Biochemist: What are we binding, and where do we start?

Structural biologist: The target is a carboxymuconolactone decarboxylase-like domain-containing protein from Burkholderiales; the sequence may be one domain of it.

Target sequence: MSPRLNYHALAPKSAKALTQLAFTAGATLDKRLKELVNLRVSQINGCAFCIDMHWAELLRMGLEPRQVNALAGWREAHRFFDPKDRAALNWAEAVNAIPHRVPGDADFEELKRHFSEAEIAELTFCVGAIRVWNVLNASFHTPVPETPYVVG

Biochemist: The binder is a 76-residue minibinder.

Starting design: GKEEFEKTVKEFDLSPKMLKVLEEYVRRAEKTKTDKEFFALKREIMKKAKKVAKDDEELADFIYLTHLYWWINKLQ

Predicted starting complex, target first:
């Protein structure tokens, strides 16, 4: 299937700015955690290109296939996701649900138990950035390639 | 393809060292025949880019340009 638009070529300034944001957002966070958030948000938003890419990255980083496969069920998968992971995933899902709901005080207080305020800001930027990628790739039908895209 | 990509590259202020890495990427990527070869090359190129990048901004610009190249020339 051909993409609807090649937005990278058609809107280079915007695509460059988004790439900069994606690179800097969460640079101080655990890379594994950032990729789990990227994959989970992409699953919720149904962005197949993003799901494929971040799934492949997690496997390349050495995560067990069972752990990555269980991500959608993280609330029940205590074997694979510790309290810090779970706080981040809960926050990511709550932020991604705007406008349908806004993260609550209880969500924020639980997050503060595991992350500094600076890390929370960075995590929230990560959710925003992946959401923008999801919007673009899903809206413009970025195809799932034969081999998952690798940033490098 | 190639002319479109080169026009976009001119909009960036890449250092001479990074431009050299980008030119190597493009030249060698044109010769790859499989995705496996292409992404093996990309990993090698990214290692070089990380060594010569003057700052995080230049590295992110390089990341964008390598992705744009793939879109224009490989994603079909």
């Amino acid at each position: 299937m051909s993409p609807r638009l090649n937005y990278h070529a058609l809107a280079p300034k915007s695509a460059k700015a988004l790439t900069q944001l994606a690179f800097t957002a969460g640079a101080t966070l655990d890379k594994r955690l950032k990729e789990l958030v990227n994959l989970r948000v992409s699953q919720i938003n149904g962005c197949a290109f993003c799901i494929d890419m971040h799934w492949a990255e997690l496997l390349r980083m050495g995560l067990e296939p069972r752990q990555v496969n269980a991500l959608a069920g993280w609330r029940e998968a205590h074997r694979f996701f510790d309290p810090k992971d779970r706080a981040a995933l809960n926050w990511a899902e709550a932020v991604n649900a705007i406008p349908h709901r806004v993260p609550g005080d209880a969500d924020f207080e639980e997050l503060k138990r595991h992350f500094s305020e600076a890390e929370i800001a960075e995590l929230t930027f990560c959710v925003g950035a992946i959401r923008v990628w999801n919007v673009l790739n899903a809206s413009f039908h970025t195809p799932v390639p034969e081999t998952p895209y690798v940033v490098g | 393809g190639k002319e479109e990509f080169e026009k976009t590259v001119k909009e960036f202020d890449l250092s001479p060292k990074m431009l050299k890495v980008l030119e190597e990427y493009v030249r060698r990527a044109e010769k790859t025949k499989t995705d496996k070869e292409f992404f093996a090359l990309k990993r090698e190129i990214m290692k070089k880019a990380k060594k010569v990048a003057k700052d995080d901004e230049e590295l992110a610009d390089f990341i964008y340009l390598t992705h744009l190249y793939w879109w224009i020339n490989k994603l079909q």

What does the site look like?

Structural biologist: It has two main parts. One is helical, running from the target's His8 through Pro12, Lys16 and Thr19 to Phe23, with Phe49 and Arg60 nearby. The other is loop: the first residues of the chain, then Thr142 to Gly152, rich in prolines and ending in Tyr149, Val150 and Val151. It is largely apolar, with polar spots and exposed backbone. The binder's helix 3 lies along the later loop, while helix 4 covers the helical part and reaches the loops at its far end. Nothing here was tested at the bench: structures and effects on binding alike are model predictions.

Biochemist: The first step pairs E57M with A60S, both on helix 4. What do the old residues do?

Structural biologist: Glu57 only skims the target's Gln20, and Ala60 packs against Gln20 and Phe23. Predicted affinity is higher with both mutations, so this pair becomes the running best. Met57 now packs on Gln20, and Ser60 keeps both of Ala60's contacts. A longer, uncharged side chain at 57 may cover the target better, though the step cannot separate the two mutations.

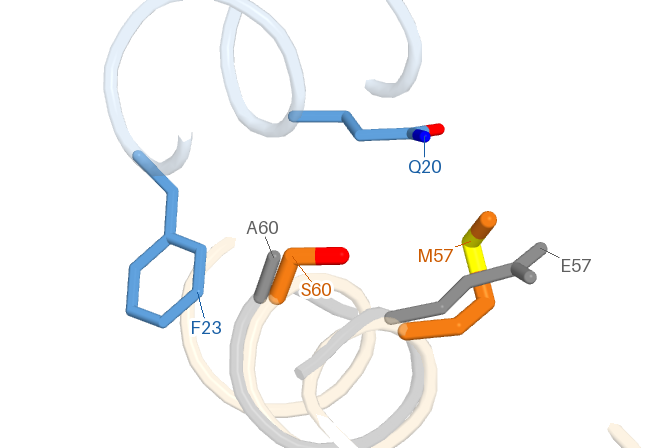
Close-up of A60S and E57M with the target's Gln20 and Phe23; old side chains are gray, new ones orange and the target's residues blue. Here and below, any dashes link polar atoms that lie close in one sampled model; the text goes by what most predictions agree on, which may be fewer bonds.

Biochemist: Next come K36T on helix 3 and W71L on helix 4. Lys36 just grazes the target's Thr147, but Trp71 looks busier.

Structural biologist: It is. Trp71 packs on the target's Pro3, Asn6, Tyr7, His8 and Thr142, and hydrogen-bonds to His8. The pair underperforms the running best in silico and is dropped. Leu71 keeps only the packing on His8, and Thr36 has no steady contact. Probably leucine is too small to span the pocket that the indole fills.

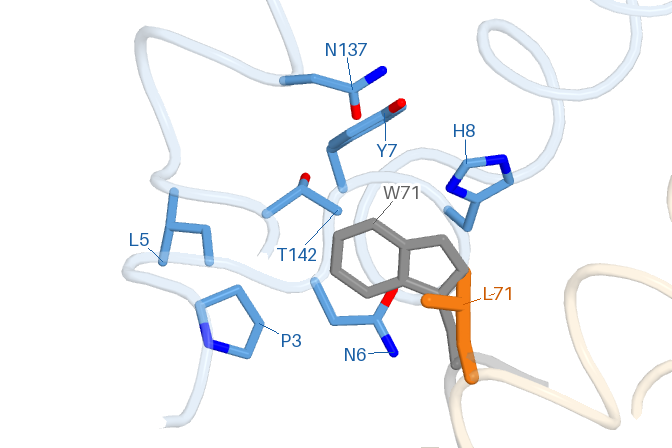
Close-up of W71L with the target's Pro3, Leu5, Asn6, Tyr7, His8, Asn137 and Thr142.

Biochemist: Then M57E, which restores the original glutamate, together with T66V. Met57 packs on Gln20, and Thr66 sits at the edge of Tyr149.

Structural biologist: The calculation disfavors this pair, and the running best stands. Yet Glu57 gains a salt bridge with the target's Lys16, while Val66 sits much as Thr66 did. An added charge pair is evidently no guarantee of a better prediction; the contacts don't show why this one falls short.

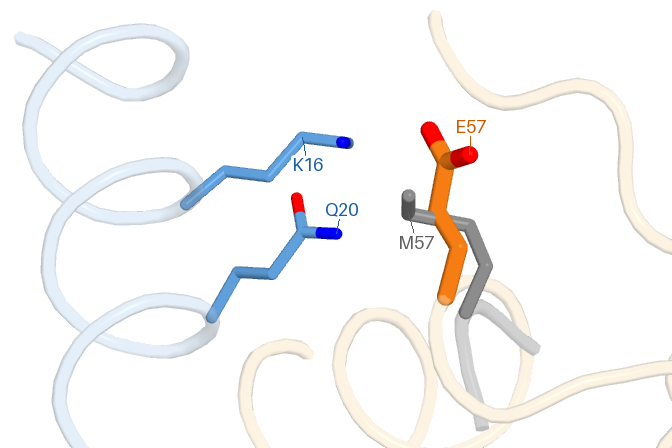
Close-up of M57E with the target's Lys16 and Gln20.

Biochemist: What about M57Y with Y64G? Both are on helix 4.

Structural biologist: Tyr64 is central: its side chain hydrogen-bonds to the backbone of the target's His8 and packs on Pro12, Ala15, Lys16 and Thr19. Predicted affinity falls, so neither mutation is carried forward. Tyr57 still packs on Gln20, but Gly64 is left only near Thr19. Glycine has no side chain to fill that space, which likely accounts for at least part of the loss.

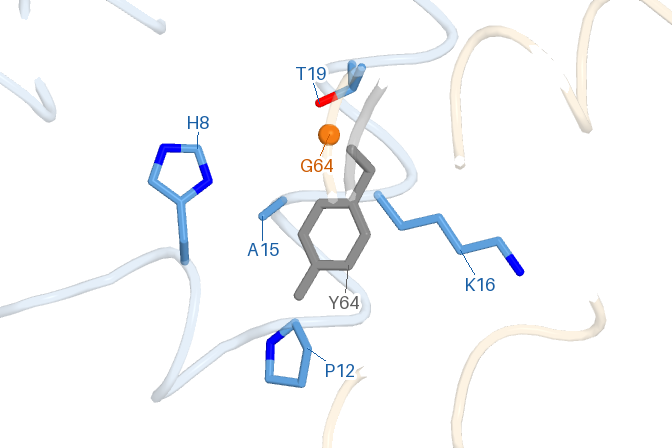
Close-up of Y64G with the target's His8, Pro12, Ala15, Lys16 and Thr19.

Biochemist: The next step moves to D35F on helix 3 and H67T on helix 4. Asp35 sits close to the target's Glu146, a like charge. Is that all it does?

Structural biologist: No, its side chain also hydrogen-bonds to the backbone of Glu146 and Thr147. His67 packs on the target's His8, Tyr149 and Val151 and hydrogen-bonds to Tyr149. The pair is predicted to be strongly harmful, and the running best is unchanged. Phe35 packs on Thr147, Pro148 and Val150 but makes no hydrogen bond; Thr67 keeps its bond to Tyr149 and loses the packing on His8 and Val151. Apolar contact at 35 may not repay the lost polar links.

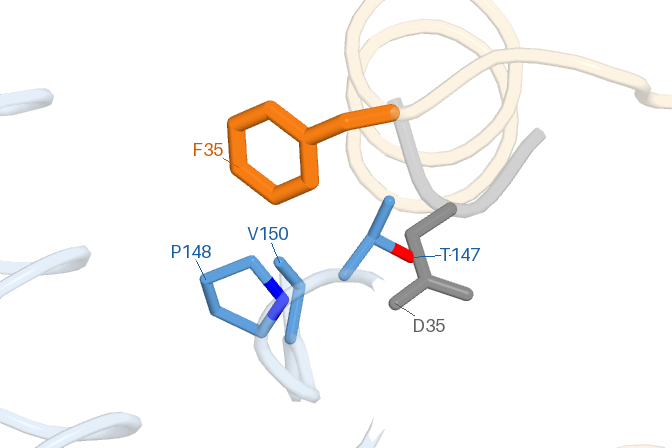
Close-up of D35F with the target's Thr147, Pro148 and Val150, the old binder laid onto the new pose.

Biochemist: Now K36E and H67Q. Lys36 still only grazes Thr147, and His67 has the contacts you just gave.

Structural biologist: In silico, this version does less well than the running best, which is kept. Glu36 stays at the margin of Thr147. Gln67 hydrogen-bonds to the target's Thr19 and packs on Tyr149, but gives up His8, Val151 and the bond to Tyr149. One plausible reading is that glutamine, lacking an aromatic ring, cannot both pack and bond as histidine does.

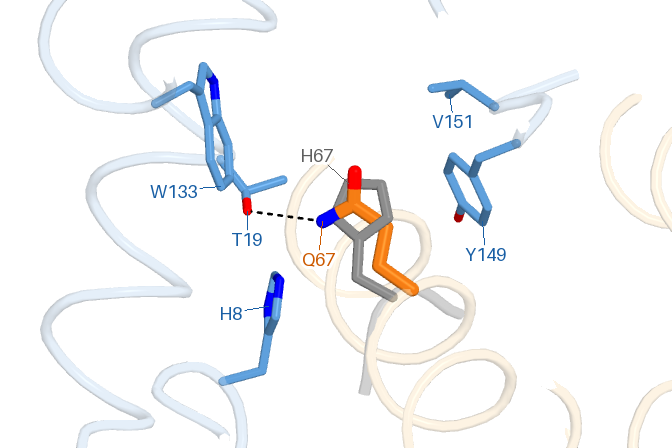
Close-up of H67Q with the target's His8, Thr19, Trp133, Tyr149 and Val151.

Biochemist: K42T and L75M come next. What would be given up?

Structural biologist: Lys42, on helix 3, hydrogen-bonds to the target's Tyr149 and to the backbone of Val150, and packs on Val150 and Val151. Leu75, in the loop after helix 4, packs on Pro3 and Pro143. Together the mutations are predicted to be harmless: affinity is about level, and the running best stays as it was. Met75 keeps both proline contacts, while Thr42 merely brushes the two valines. The contacts don't explain why so much can be lost at 42 without a predicted cost.

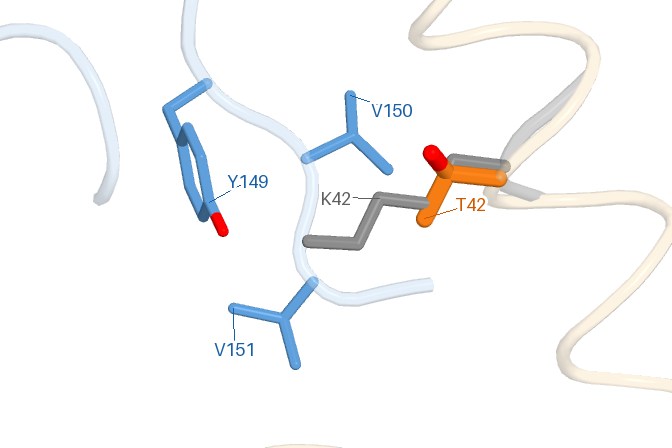
Close-up of K42T with the target's Tyr149, Val150 and Val151.

Biochemist: So Lys42 still stands in the running best. The following step tries K42I there, with K36H beside it.

Structural biologist: Predicted affinity drops a long way, and both are set aside. Ile42 lies loosely near Val150, Val151 and Gly152 with no hydrogen bond, and His36 has no steady contact. Elsewhere, Lys50 loses its bond to the backbone of Gly152. Thr42 also lost most of lysine's contacts without a predicted penalty, so that loss alone cannot explain this result.

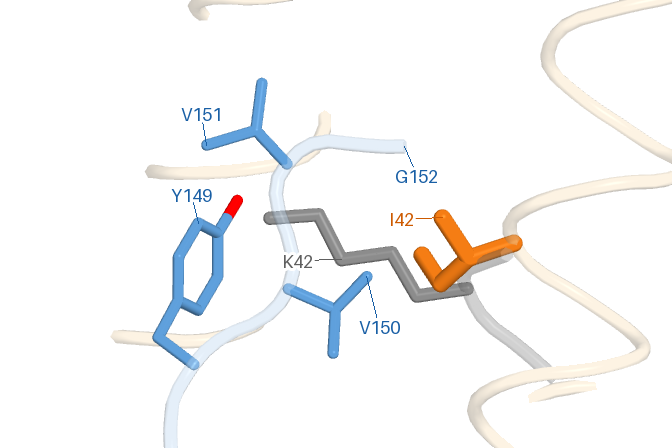
Close-up of K42I with the target's Tyr149, Val150, Val151 and Gly152.

Biochemist: Next are F12Q, in the loop after helix 1, and W71F. Phe12 packs on the target's Lys16, and Trp71 has the broad contacts you described earlier.

Structural biologist: This pair outperforms the running best in silico and replaces it. Gln12 hydrogen-bonds to Lys16 instead of packing on it. Phe71 loses the bond to His8 but still packs on Pro3, Asn6, Tyr7, His8 and Thr142. Perhaps an aromatic ring is what 71 needs most, since leucine kept so little of that packing.

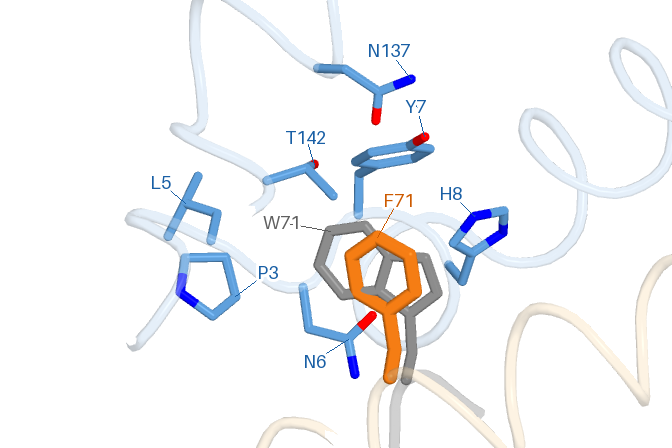
Close-up of W71F with the target's Pro3, Leu5, Asn6, Tyr7, His8, Asn137 and Thr142.

Biochemist: Then Q12F puts the phenylalanine back, alongside H67R.

Structural biologist: Gln12 has its hydrogen bond to Lys16, and His67 its packing and its bond to Tyr149. The calculation comes out against the change, so Gln12 and His67 remain. Phe12 packs on Lys16 again. Arg67 packs on the target's His8, Trp133 and Tyr149, without a hydrogen bond to Tyr149. That lost bond may matter, but the reversal at 12 could contribute too.

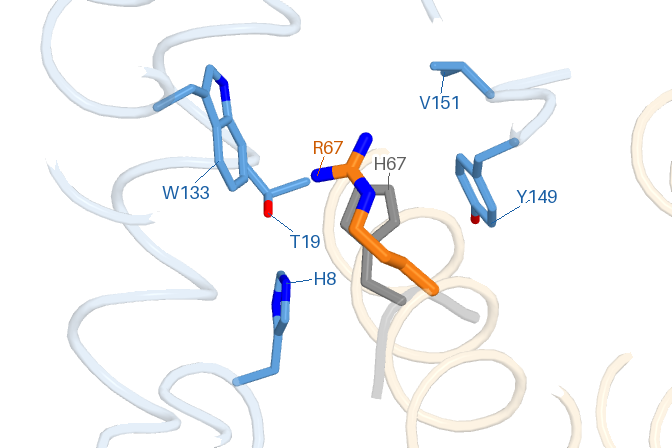
Close-up of H67R with the target's His8, Thr19, Trp133, Tyr149 and Val151.

Biochemist: Position 12 changes again with Q12M, now joined by L68F on helix 4. Leu68 packs on the target's His8 and Ala9.

Structural biologist: Far lower predicted affinity follows, and the running best holds. Met12 packs on Lys16 without the hydrogen bond, while Phe68 touches the same two residues as leucine did. Phenylalanine's extra bulk may fit poorly there, but the listed contacts neither prove that nor separate the mutations.

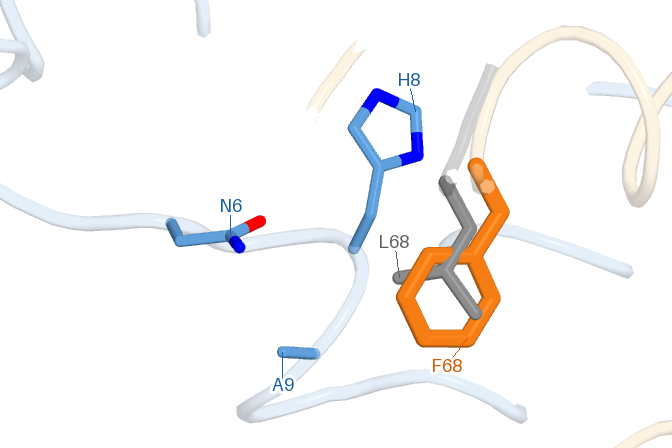
Close-up of L68F with the target's Asn6, His8 and Ala9.

Biochemist: How about K42Y with Y64L, affecting helices 3 and 4 together? Lys42 bonds to Tyr149 and the backbone of Val150; Tyr64 covers His8 through Thr19.

Structural biologist: The pair is predicted to be severely harmful and is rejected. The model doesn't settle on a trustworthy arrangement for the complex, so no new contacts can be read. Replacing a large aromatic at 64 with leucine might weaken the packing, but that remains a guess.

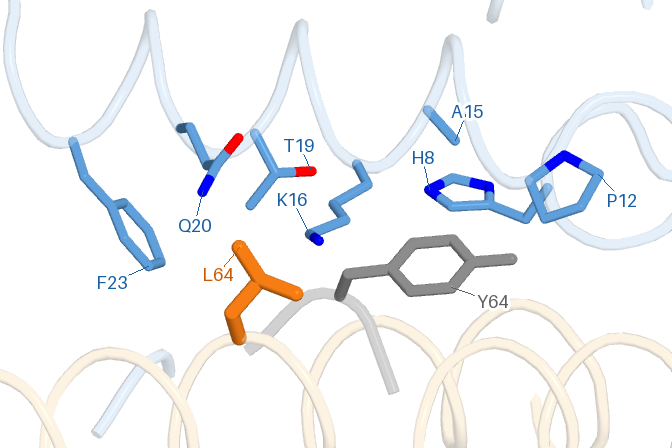
Close-up of Y64L with the target's His8, Pro12, Ala15, Lys16, Thr19, Gln20 and Phe23.

Biochemist: The next step neutralizes two acids: D35N and D56N. Asp35 bonds to the backbone of Glu146 despite the like charge, and Asp56, on helix 4, packs on Phe23. Does removing the charge help?

Structural biologist: Not by this prediction: affinity is lower, and both aspartates stay. Asn56 still packs on Phe23, but Asn35 packs only on Thr147 and has lost the bond to Glu146's backbone. That lost polar link is a likelier culprit than the nearby like charge, though the two mutations came together.

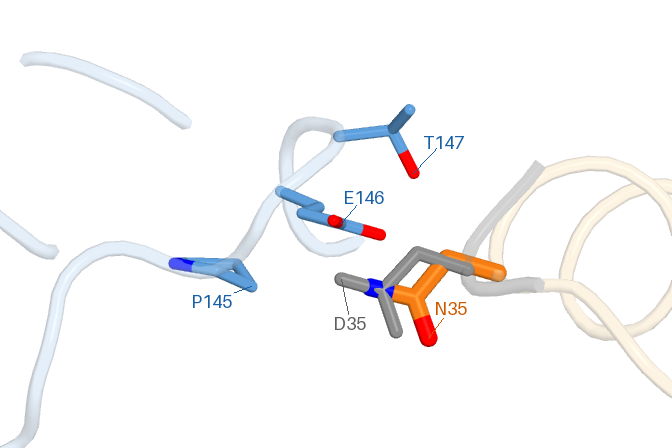
Close-up of D35N with the target's Pro145, Glu146 and Thr147.

Biochemist: Now K50E at the end of helix 3, and D61F on helix 4.

Structural biologist: Lys50's side chain hydrogen-bonds to the backbone of the target's Gly152, while Asp61 is only marginally near Lys16. These mutations are disfavored by the calculation and go no further. Glu50 is left at the fringe of Gly152 without the bond, and Phe61 finds little beyond the edge of Gln20. Losing lysine's link to the chain end is a reasonable suspect.

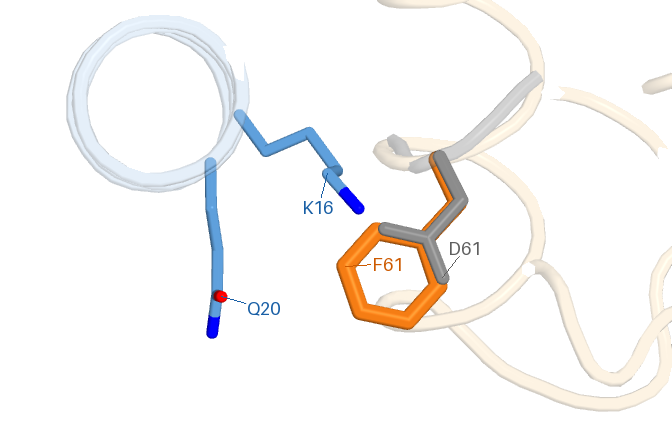
Close-up of D61F with the target's Lys16 and Gln20.

Biochemist: K50E returns with a different partner, H67N.

Structural biologist: Here the predicted loss is large, and the running best survives again. Glu50 has no steady contact. Asn67 keeps the hydrogen bond and packing on Tyr149 but loses His8 and Val151. Asparagine is smaller than histidine and has no ring, which may explain the thinner packing.

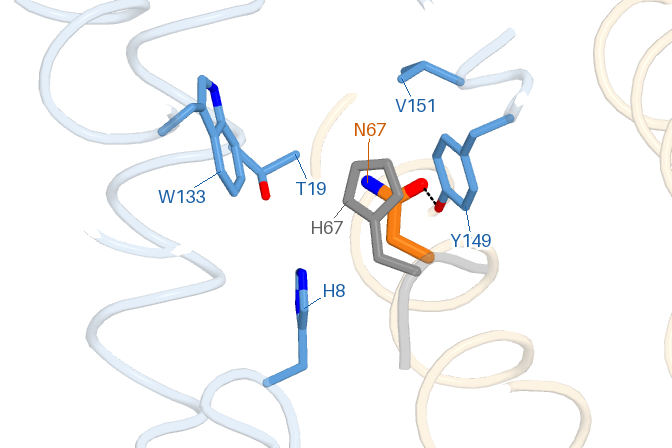
Close-up of H67N with the target's His8, Thr19, Trp133, Tyr149 and Val151.

Biochemist: Then Y64W, with L75M making a second appearance. Tyr64 packs from His8 to Thr19 and bonds to His8's backbone; Leu75 packs on Pro3 and Pro143.

Structural biologist: Predicted affinity rises, and this version is the new running best. Trp64 packs on Pro12, Ala15, Lys16 and Thr19, and its side chain now hydrogen-bonds to the backbone of Pro12 rather than His8. Met75 holds the same prolines. The larger aromatic surface at 64 could be the benefit, but L75M came with it.

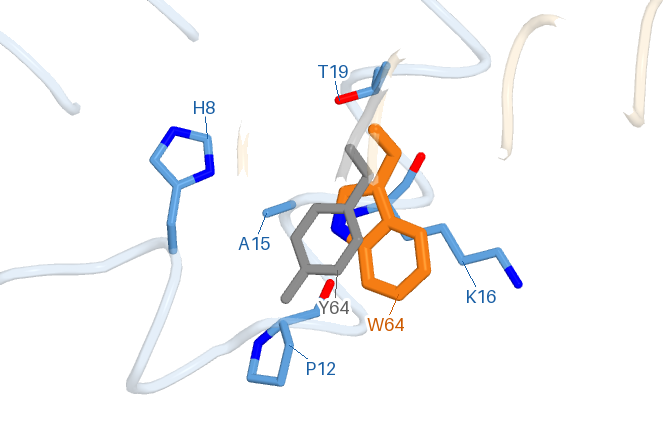
Close-up of Y64W with the target's His8, Pro12, Ala15, Lys16 and Thr19.

Biochemist: Next, T8I on helix 1 and, once more, M57E. Does the binder's Thr8 touch anything?

Structural biologist: It has no steady target contact, and Met57 now only skims Gln20. The pair is predicted to be harmful, so the running best stays. Ile8 remains clear of the target, and Glu57 sits by Gln20 much as methionine did, this time without a salt bridge. The contacts at these two positions don't explain the drop.

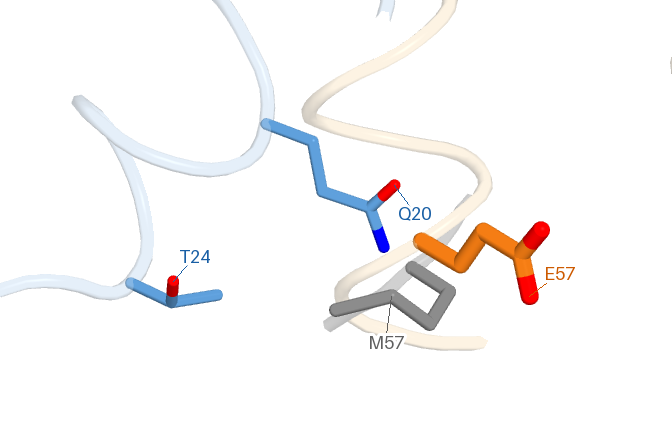
Close-up of M57E with the target's Gln20 and Thr24.

Biochemist: And W64Y, restoring the tyrosine, with I72M? Ile72, on helix 4, packs on Ala9.

Structural biologist: The model rates this below the running best, which is retained. Tyr64 recovers its bond to His8's backbone and packs on His8, Pro12, Ala15, Lys16 and Thr19; Met72 still packs on Ala9. Those contacts look no poorer, so tryptophan's larger ring is only a tentative explanation.

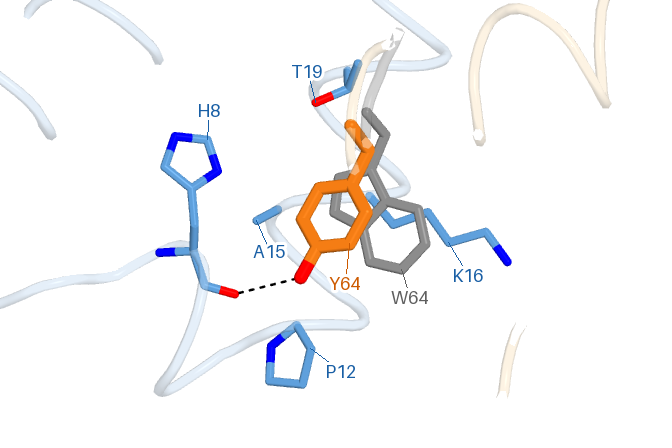
Close-up of W64Y with the target's His8, Pro12, Ala15, Lys16 and Thr19.

Biochemist: Which design stands at the end?

Structural biologist: The one carrying F12Q, E57M, A60S, Y64W, W71F and L75M. Its predicted affinity is far higher than the starting design's, and its modelled interface is confident.

Final design: GKEEFEKTVKEQDLSPKMLKVLEEYVRRAEKTKTDKEFFALKREIMKKAKKVAKDDMELSDFIWLTHLYWFINKMQ

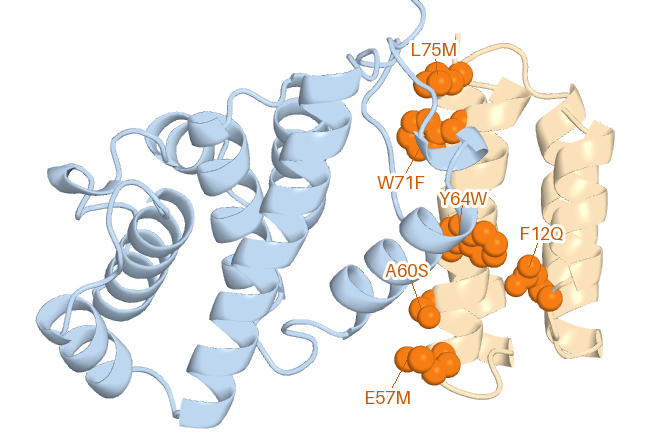
The whole final complex, with the target pale blue, the binder pale orange and the side chains that differ from the start shown as orange spheres.

Biochemist: So what does this target want from a binder?

Structural biologist: The predictions favor large aromatics on helix 4: Trp64 over Pro12 to Thr19, and Phe71 among His8, Phe49, Thr142 and Tyr149. Smaller residues at either position came with losses. They also favor His67, which packs and hydrogen-bonds at Tyr149; threonine, glutamine, arginine and asparagine all did worse, though always with a partner mutation.

Biochemist: And helix 3?

Structural biologist: There, polar side chains that reach the loop's backbone look valuable: Asp35 at Glu146 and Lys50 at Gly152. Avoid judging Asp35 by its like charge alone, and avoid an acid at 50. Lys42 makes good contacts, but its importance is unsettled, because threonine there came at no predicted cost. Phe39 packs along the same loop and was never varied.

Biochemist: What about the remaining positions?

Structural biologist: Gln12, bonding to Lys16, is favored over phenylalanine or methionine, and Met57 over glutamate or tyrosine, though no mutation at either was tested alone. Leu68 is best left as it is, given the large predicted loss when phenylalanine arrived with Q12M. Leu59 and Ile63 supply apolar contact around Phe23, and Met75 suits the prolines. In short, the predictions favor broad aromatic packing on the helical part, and well-placed polar groups along the loop.